Researcher: The target is a PIN domain-containing protein from Moraxella: MNKSCFFDSNILIYAMSDDYPKNQIAQELLNTHHVVISTQVINEFCNVMIKKRYVDFDKLTYIISAFANDYDILTVDTKLAIHALNIKAKYHYSYWDSLMIACALQSNTPILYSEDMHHNHIIENKLTIINPFYKENP

The starting binder is a nanobody, numbered sequentially along its chain: QVQLVESGGGLVRTGGSLRLSCAASGSLSGLVQDKWYRQAPGLQREWIATIFSPNLVFYASSVEGRFTGSRENEETVYLYLNNLEPEDTAVYYCEVTDLEIKETYWGQGTQVTVSS

This is the structural model for those sequences.
Amino acid sequence: MNKSCFFDSNILIYAMSDDYPKNQIAQELLNTHHVVISTQVINEFCNVMIKKRYVDFDKLTYIISAFANDYDILTVDTKLAIHALNIKAKYHYSYWDSLMIACALQSNTPILYSEDMHHNHIIENKLTIINPFYKENP
Amino acid sequence: QVQLVESGGGLVRTGGSLRLSCAASGSLSGLVQDKWYRQAPGLQREWIATIFSPNLVFYASSVEGRFTGSRENEETVYLYLNNLEPEDTAVYYCEVTDLEIKETYWGQGTQVTVSS
């Protein structure tokens, strides 16, 4: 069952890493959902992959081409930047996290997968932020 | 037009191994994305593997550690199935996308049947 979900850059980065078991969890999510991301996600992914050298630099073009083929990619524009400022004012996330949330809302996805935001936070009664690596501990 | 033909399926006992191949009958660019799927009767098609490079292959948790995917030349991609279980019984399909021209091709499938 392929649900449409929005993904933060950290999920794509884990999928390309050797950090088990997070890499396996990320890989399975990305291949069992209809994936929506933004150009912010692409840029953050490229920056981290270059810095960490998880893949050969010449492979990055191939990976981005595969993402463009497989995923819906939302272009970040000034309307979304303004929406991110409103999200930041209301929910007090960082600007970059608020932009991620604004993009997820614009894409009409019910779930935003991210490790770095508050697990189970519901935004505007429309979007639930899920940390797919979250472990319930008493 | 590129056509893909899967082969290598068959009947094996639990614990057995098979090598599936997916051969292209035409020219693919040097920039391709390979995936394997399977479908058991009455179930939805299940993603098995995505091959990015020889050193980077994503696997479904149901097959991780038992299956290996590899593109060994421009024309053929393989899926090595080890330690097969009856639950692996399905028709196996390859999907190849030529990323240069943004065309996706599927094969007709090859049947794998795992008996006790």
């Amino acid at each position: 069952m392929n649900k449409s979900c929005f993904f933060d850059s950290n999920i794509l980065i884990y999928a390309m890493s050797d950090d088990y078991p997070k890499n396996q969890i990320a890989q399975e999510l990305l291949n069992t959902h209809h994936v929506v991301i933004s150009t912010q996600v692409i840029n953050e992914f490229c920056n981290v992959m270059i810095k960490k050298r998880y893949v050969d630099f010449d492979k990055l073009t191939y990976i981005i081409s595969a993402f463009a083929n497989d995923y819906d990619i939302l272009t970040v524009d000034t309307k979304l930047a303004i929406h991110a400022l409103n999200i930041k004012a209301k929910y007090h996330y960082s600007y970059w996290d608020s932009l991620m949330i604004a993009c997820a809302l614009q894409s009409n996805t019910p779930i935003l997968y991210s490790e770095d935001m508050h697990h189970n936070h519901i935004i505007e009664n429309k979007l639930t932020i899920i940390n797919p690596f979250y472990k319930e501990n008493p | 037009q590129v056509q893909l033909v899967e082969s290598g399926g068959g009947l094996v006992r639990t614990g057995g191994s098979l090598r599936l191949s997916c051969a292209a009958s035409g020219s693919l660019s040097g920039l391709v994305q390979d995936k394997w799927y399977r479908q058991a009767p009455g179930l939805q098609r299940e993603w098995i593997a995505t091959i990015f490079s020889p050193n980077l292959v994503f696997y479904a948790s149901s097959v991780e550690g038992r299956f290996t995917g590899s593109r060994e030349n421009e024309e053929t991609v393989y899926l090595y199935l080890n330690n097969l279980e009856p639950e692996d019984t399905a028709v196996y399909y390859c999907e190849v996308t030529d990323l240069e021209i943004k065309e996706t091709y599927w094969g007709q499938g090859t049947q794998v049947t795992v008996s006790s």

Where does it sit?

Modeller: On a helical surface that includes target M16, Q24 to N31, and Y62 to D70, which it meets with all three CDR loops and some framework. Every structure and outcome here is a model's prediction, with nothing measured. Residues are the binder's unless assigned to the target, and each trial is compared with the template, the best design so far.

Researcher: Is Q33R with N55D harmful or helpful?

Modeller: Helpful, the prediction suggests, so both enter the template. In CDR1, Q33 only grazes target A66, whereas the long, positive arginine forms a salt bridge with target D70. That seems the likelier contributor, since D55 in CDR2 merely brushes target K59.

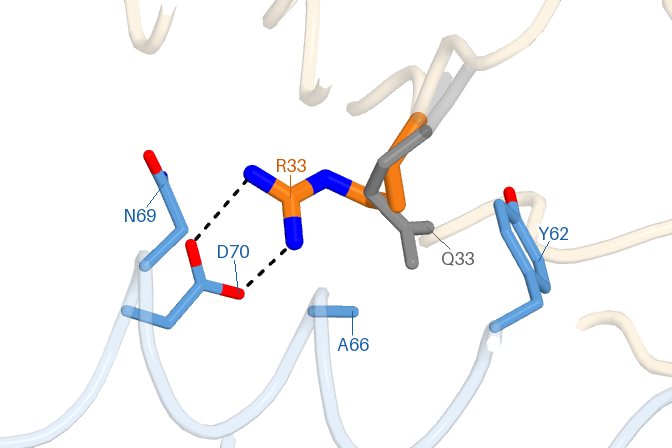
Q33R near target A66 and D70, with the old side chain gray, the new one orange and target residues blue. Dashes in these pictures mark polar contacts in a single prediction; the text counts only contacts that most of the models share.

Researcher: True or false: R33T with S53D weakens binding.

Modeller: True, it is predicted to weaken. Threonine gives up the salt bridge to target D70. In CDR2, D53 keeps serine's packing against target K59 and adds a salt bridge to it, apparently too little compensation.

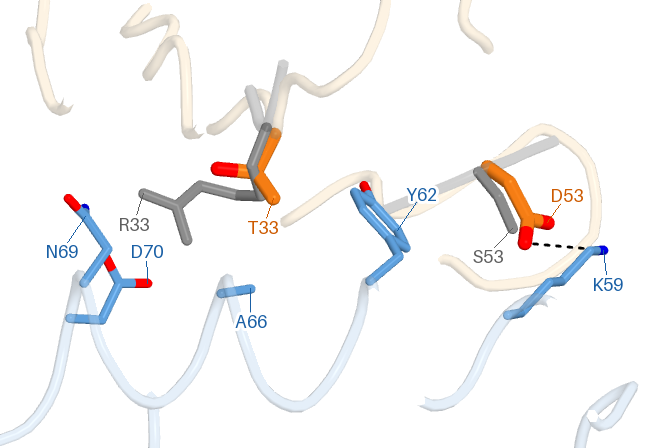
R33T and S53D near target K59 and D70.

Researcher: Would the L56I, F58L variant outcompete the template?

Modeller: No, it is expected to lose badly. In the template's CDR2, L56 rests on target M16, and F58 covers target A15, M16 and Q27. The variant has no reliable pose to inspect, but hydrophobicity alone seems insufficient here.

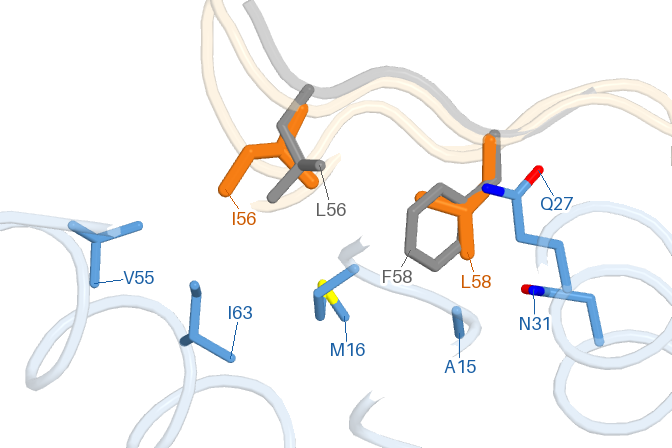
F58L and L56I near target A15, M16 and Q27.

Researcher: What verdict would you give F52H with Y59S?

Modeller: Very unfavourable; predicted binding falls sharply. In CDR2, F52 lies against target Y62 and A66, which the more polar histidine hardly reaches. Two backbone hydrogen bonds also go, from 52 to target Y62 and from 59 to target Q24. These side chains may help hold the backbone in place.

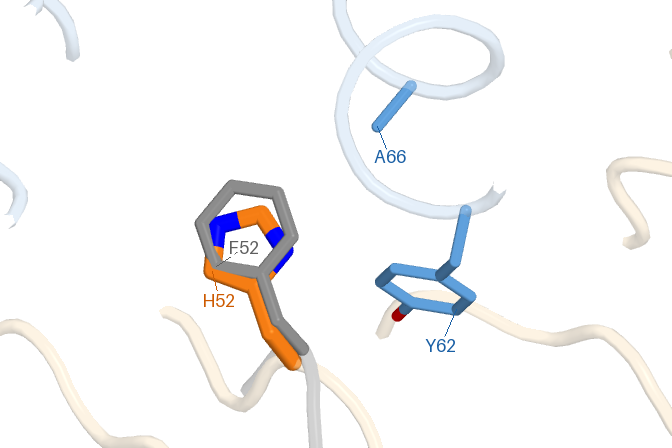
F52H near target Y62 and A66.

Researcher: Is T50I with L56T worth synthesizing for tighter binding?

Modeller: No, it is predicted to bind worse. T50 in CDR2 hydrogen-bonds to target N31, while isoleucine, lacking a hydroxyl, only packs there. T56 still meets target M16, but framework W47 and S61 lose hydrogen bonds to target N31 and E28, respectively. A disturbed polar network may be the cost.

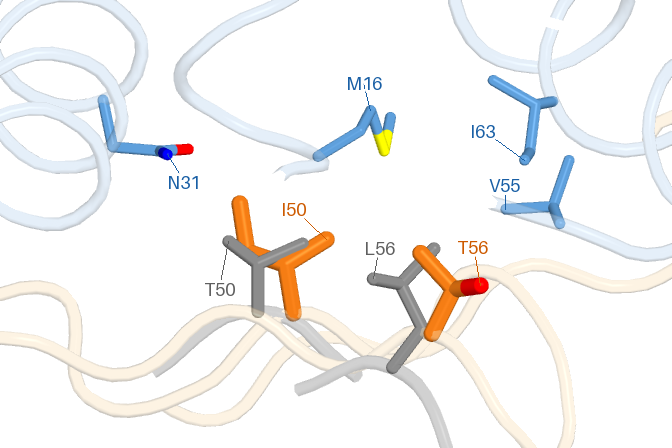
L56T and T50I near target M16 and N31.

Researcher: Does L31F with K35T harm or help?

Modeller: It harms predicted binding greatly. In CDR1, F31 keeps leucine's contact with target Y62 and adds target S65, while T35 loses lysine's light touch on target N31 and D70. Those contacts don't explain so large a drop.

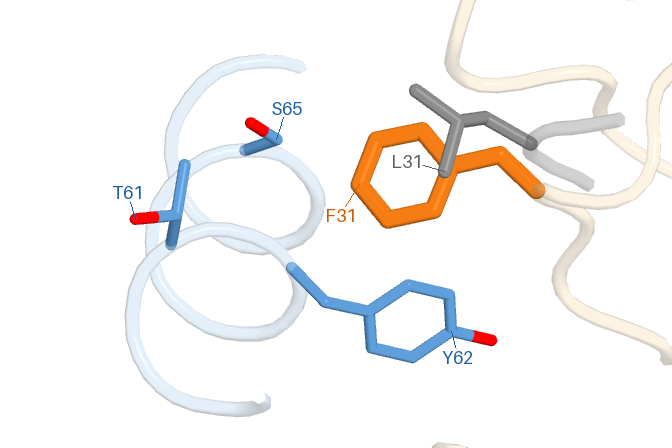
L31F near target Y62 and S65.

Researcher: True or false: R33F with F58V makes a weaker binder.

Modeller: True, far weaker in the model, and the pose shifts. F33 packs against target I63 instead of pairing with target D70, and the small V58 leaves target A15 and M16 for target N23 and Q24, keeping target Q27. Two likely anchors disappear together.

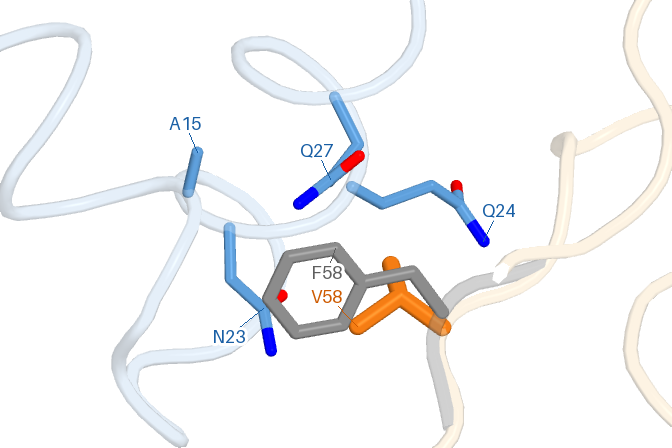
F58V near target A15, N23, Q24 and Q27, with the old binder laid onto the new pose.

Researcher: Would R33I with S53D outcompete the template?

Modeller: No, it is predicted to lose by a wide margin. D53 again pairs with target K59, but uncharged isoleucine cannot replace the salt bridge to target D70. Only position 33 differs from the R33T, S53D variant, so isoleucine seems to suit this spot even less than threonine.

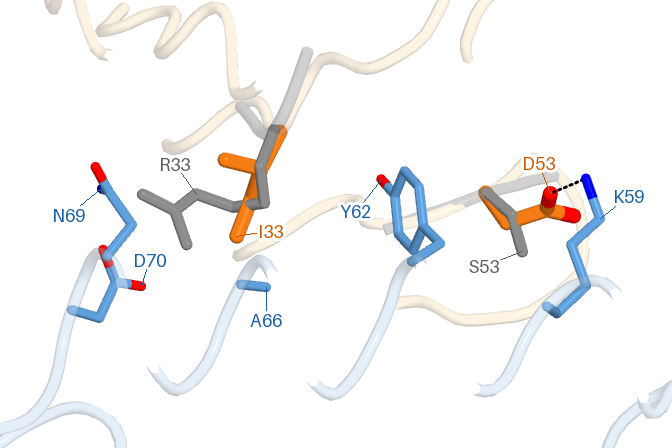
R33I and S53D near target K59 and D70.

Researcher: Your verdict on F52L with L99T?

Modeller: Unfavourable; computed binding goes down. L52 keeps the backbone bond to target Y62 but loses the ring's packing on target Y62 and A66. In CDR3, L99 lies against target Y62, A66 and N69, where the shorter threonine makes little contact. Both mutations thin the cover over one helix, which plausibly explains the loss.

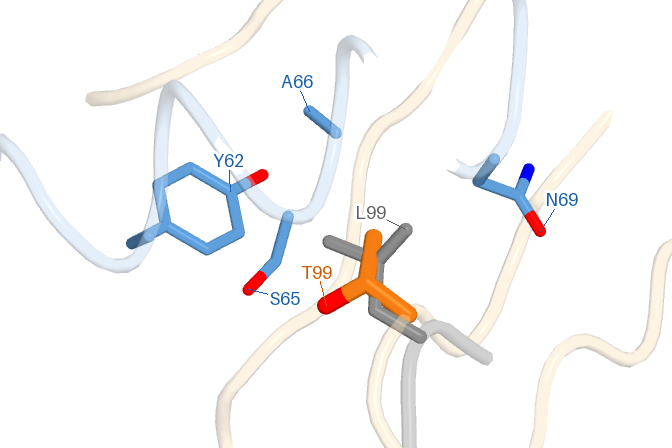
L99T near target Y62, A66 and N69.

Researcher: Is L99Y with K102Y worth making?

Modeller: No, it is expected to bind much worse. Y99 trades target Y62 for target S65, and Y102, also in CDR3, stays as peripheral as the lysine. K35 gains a hydrogen bond to target N31, but T50 loses its own, and Y59 loses its bond to target Q24. The bulky rings may unseat the wider interface.

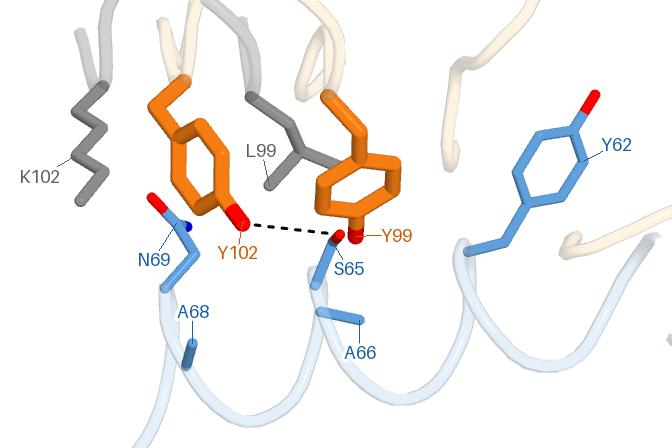
L99Y and K102Y near target Y62, S65 and N69.

Researcher: Is T50G with Y59S harmful or helpful?

Modeller: Very harmful, by prediction, and no dependable pose emerges. Glycine removes the hydroxyl that bonds to target N31 and may loosen CDR2, while serine replaces the residue whose backbone holds target Q24. Both trials containing Y59S fare badly, though neither isolates it.

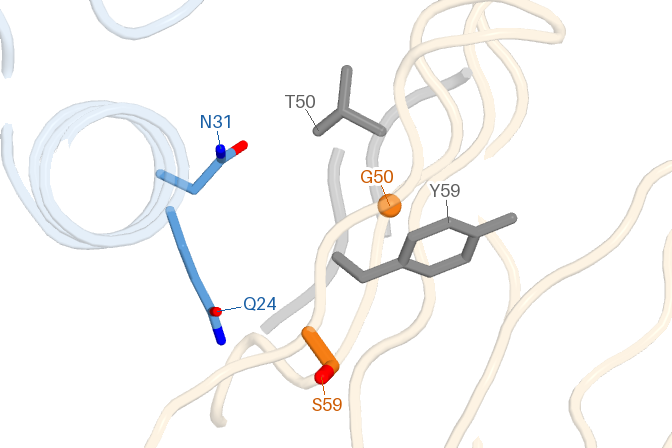
Y59S and T50G near target Q24 and N31.

Researcher: True or false: T50N with F58S weakens binding.

Modeller: True, predicted binding becomes much weaker. N50 preserves the hydrogen bond to target N31, though W47 loses its own. The small, polar S58 keeps only target Q27, so uncovering target A15 and M16 is a likely cause.

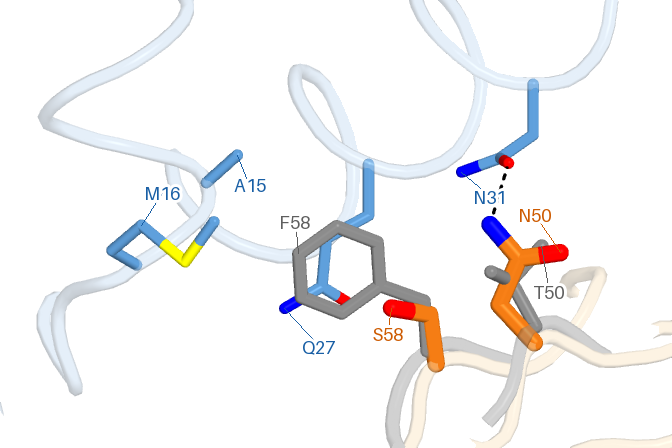
F58S and T50N near target A15, M16, Q27 and N31.

Researcher: Would L56W with F58N outcompete the template?

Modeller: No, the model puts it far behind. W56 extends beyond target M16 to target I63 and F67, but N58 retains only target Q27, and F52 stops packing on target Y62. Extra bulk at 56 apparently doesn't make up for the ring at 58.

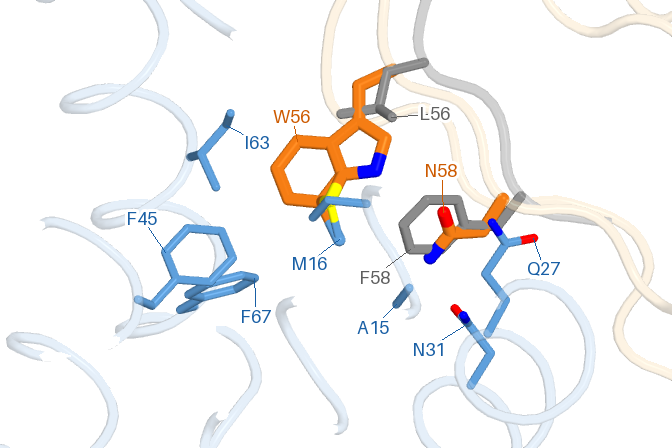
L56W and F58N near target M16, Q27, I63 and F67.

Researcher: What verdict does L31P with T97S get?

Modeller: Favourable; predicted binding rises, and both join the template. Proline packs against target Y62 as leucine does, and may stiffen CDR1. In CDR3, T97 scarcely touches target N69, whereas the smaller serine hydrogen-bonds to it. Either mutation could be responsible.

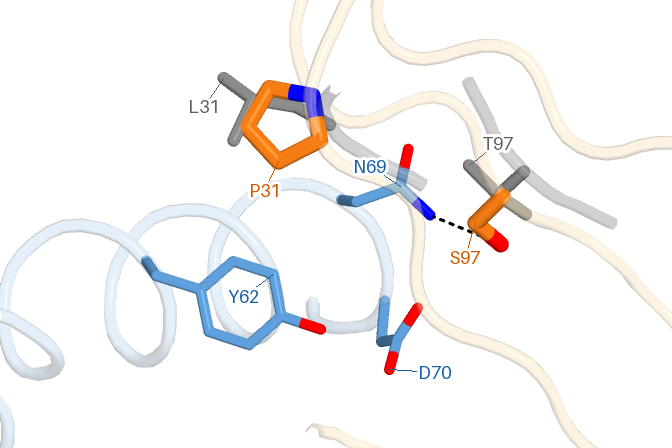
L31P and T97S near target Y62 and N69.

Researcher: Is F52Y with T104K worth synthesizing?

Modeller: Probably not; predicted binding looks about the same, so the template stays. Y52 preserves phenylalanine's contacts with target M16 and Y62. In CDR3, K104 swaps threonine's hydrogen bond to target N69 for a salt bridge with target D70, but E95 now sits near that same negative charge. The gains and costs may cancel.

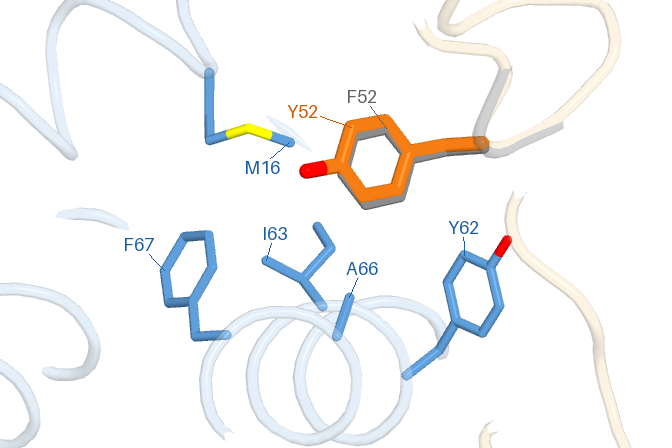
F52Y near target M16 and Y62.

Researcher: Does V32Y with L99T harm or help?

Modeller: It harms, the model suggests. Y32 in CDR1 keeps valine's backbone bond to target Y62 without adding packing. T99 loses contact with target N69, and the salt bridge that K35 makes to target D70 in this template disappears. Those losses may account for the decline.

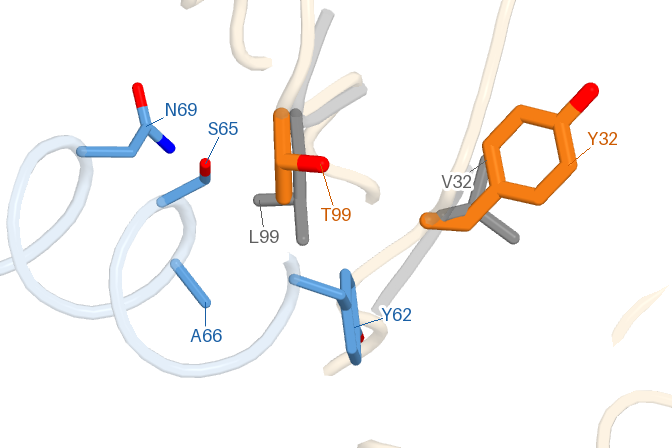
L99T and V32Y near target Y62 and N69.

Researcher: True or false: L56P with K102R weakens binding.

Modeller: False, it is predicted to strengthen, and both are kept. R102 packs against target A68, which lysine only skims. P56 gives up most of leucine's packing on target M16 and V55, yet its neighbours gain. F52 reaches target I63, S53 takes over from F52 in making a backbone bond to target Y62, and D55 makes one to target K59. Proline may reshape CDR2 favourably, though its effect isn't isolated.

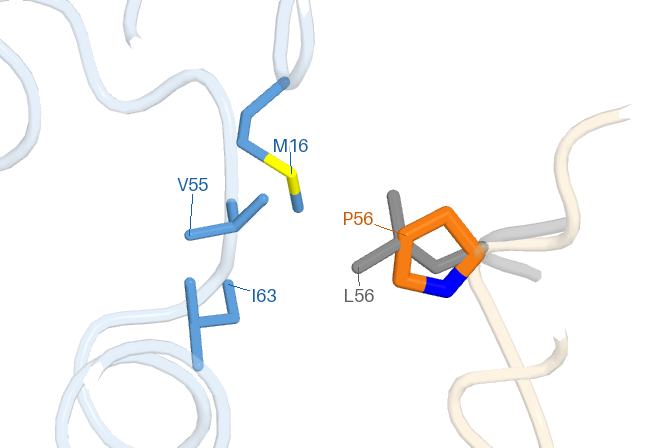
L56P near target M16 and V55.

Researcher: Which design is best overall?

Modeller: The one carrying L31P, Q33R, N55D, L56P, T97S and K102R. It is predicted to bind far better than the start, with a confidently modelled interface: QVQLVESGGGLVRTGGSLRLSCAASGSLSGPVRDKWYRQAPGLQREWIATIFSPDPVFYASSVEGRFTGSRENEETVYLYLNNLEPEDTAVYYCEVSDLEIRETYWGQGTQVTVSS

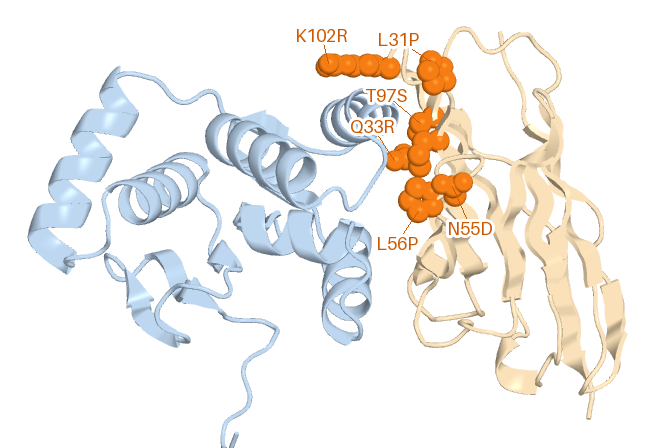
The final complex, with the target pale blue, the binder pale orange and side chains that differ from the start as orange spheres.

Researcher: What does this target want from a binder?

Modeller: The predictions favour positive charge facing target D70, from R33 and K35, and a fitted cover over the target's Y62 and A66, from an aromatic ring at 52 and leucine at 99. They favour phenylalanine at 58 against target M16 and Q27. Around these, small hydroxyl side chains at 97 and 104 bond to target N69, while W47, Y59 and S61 hold the target's Q24 to N31 stretch. Proline is accommodated at 31 and 56.

Because mutations come in pairs, individual credit remains an inference. Still, the predictions argue against removing the charge at 33, shrinking 58, replacing L99 with threonine or tyrosine, or disturbing T50 and Y59. An added salt bridge or a bigger side chain is not expected to pay if established contacts are lost along the way.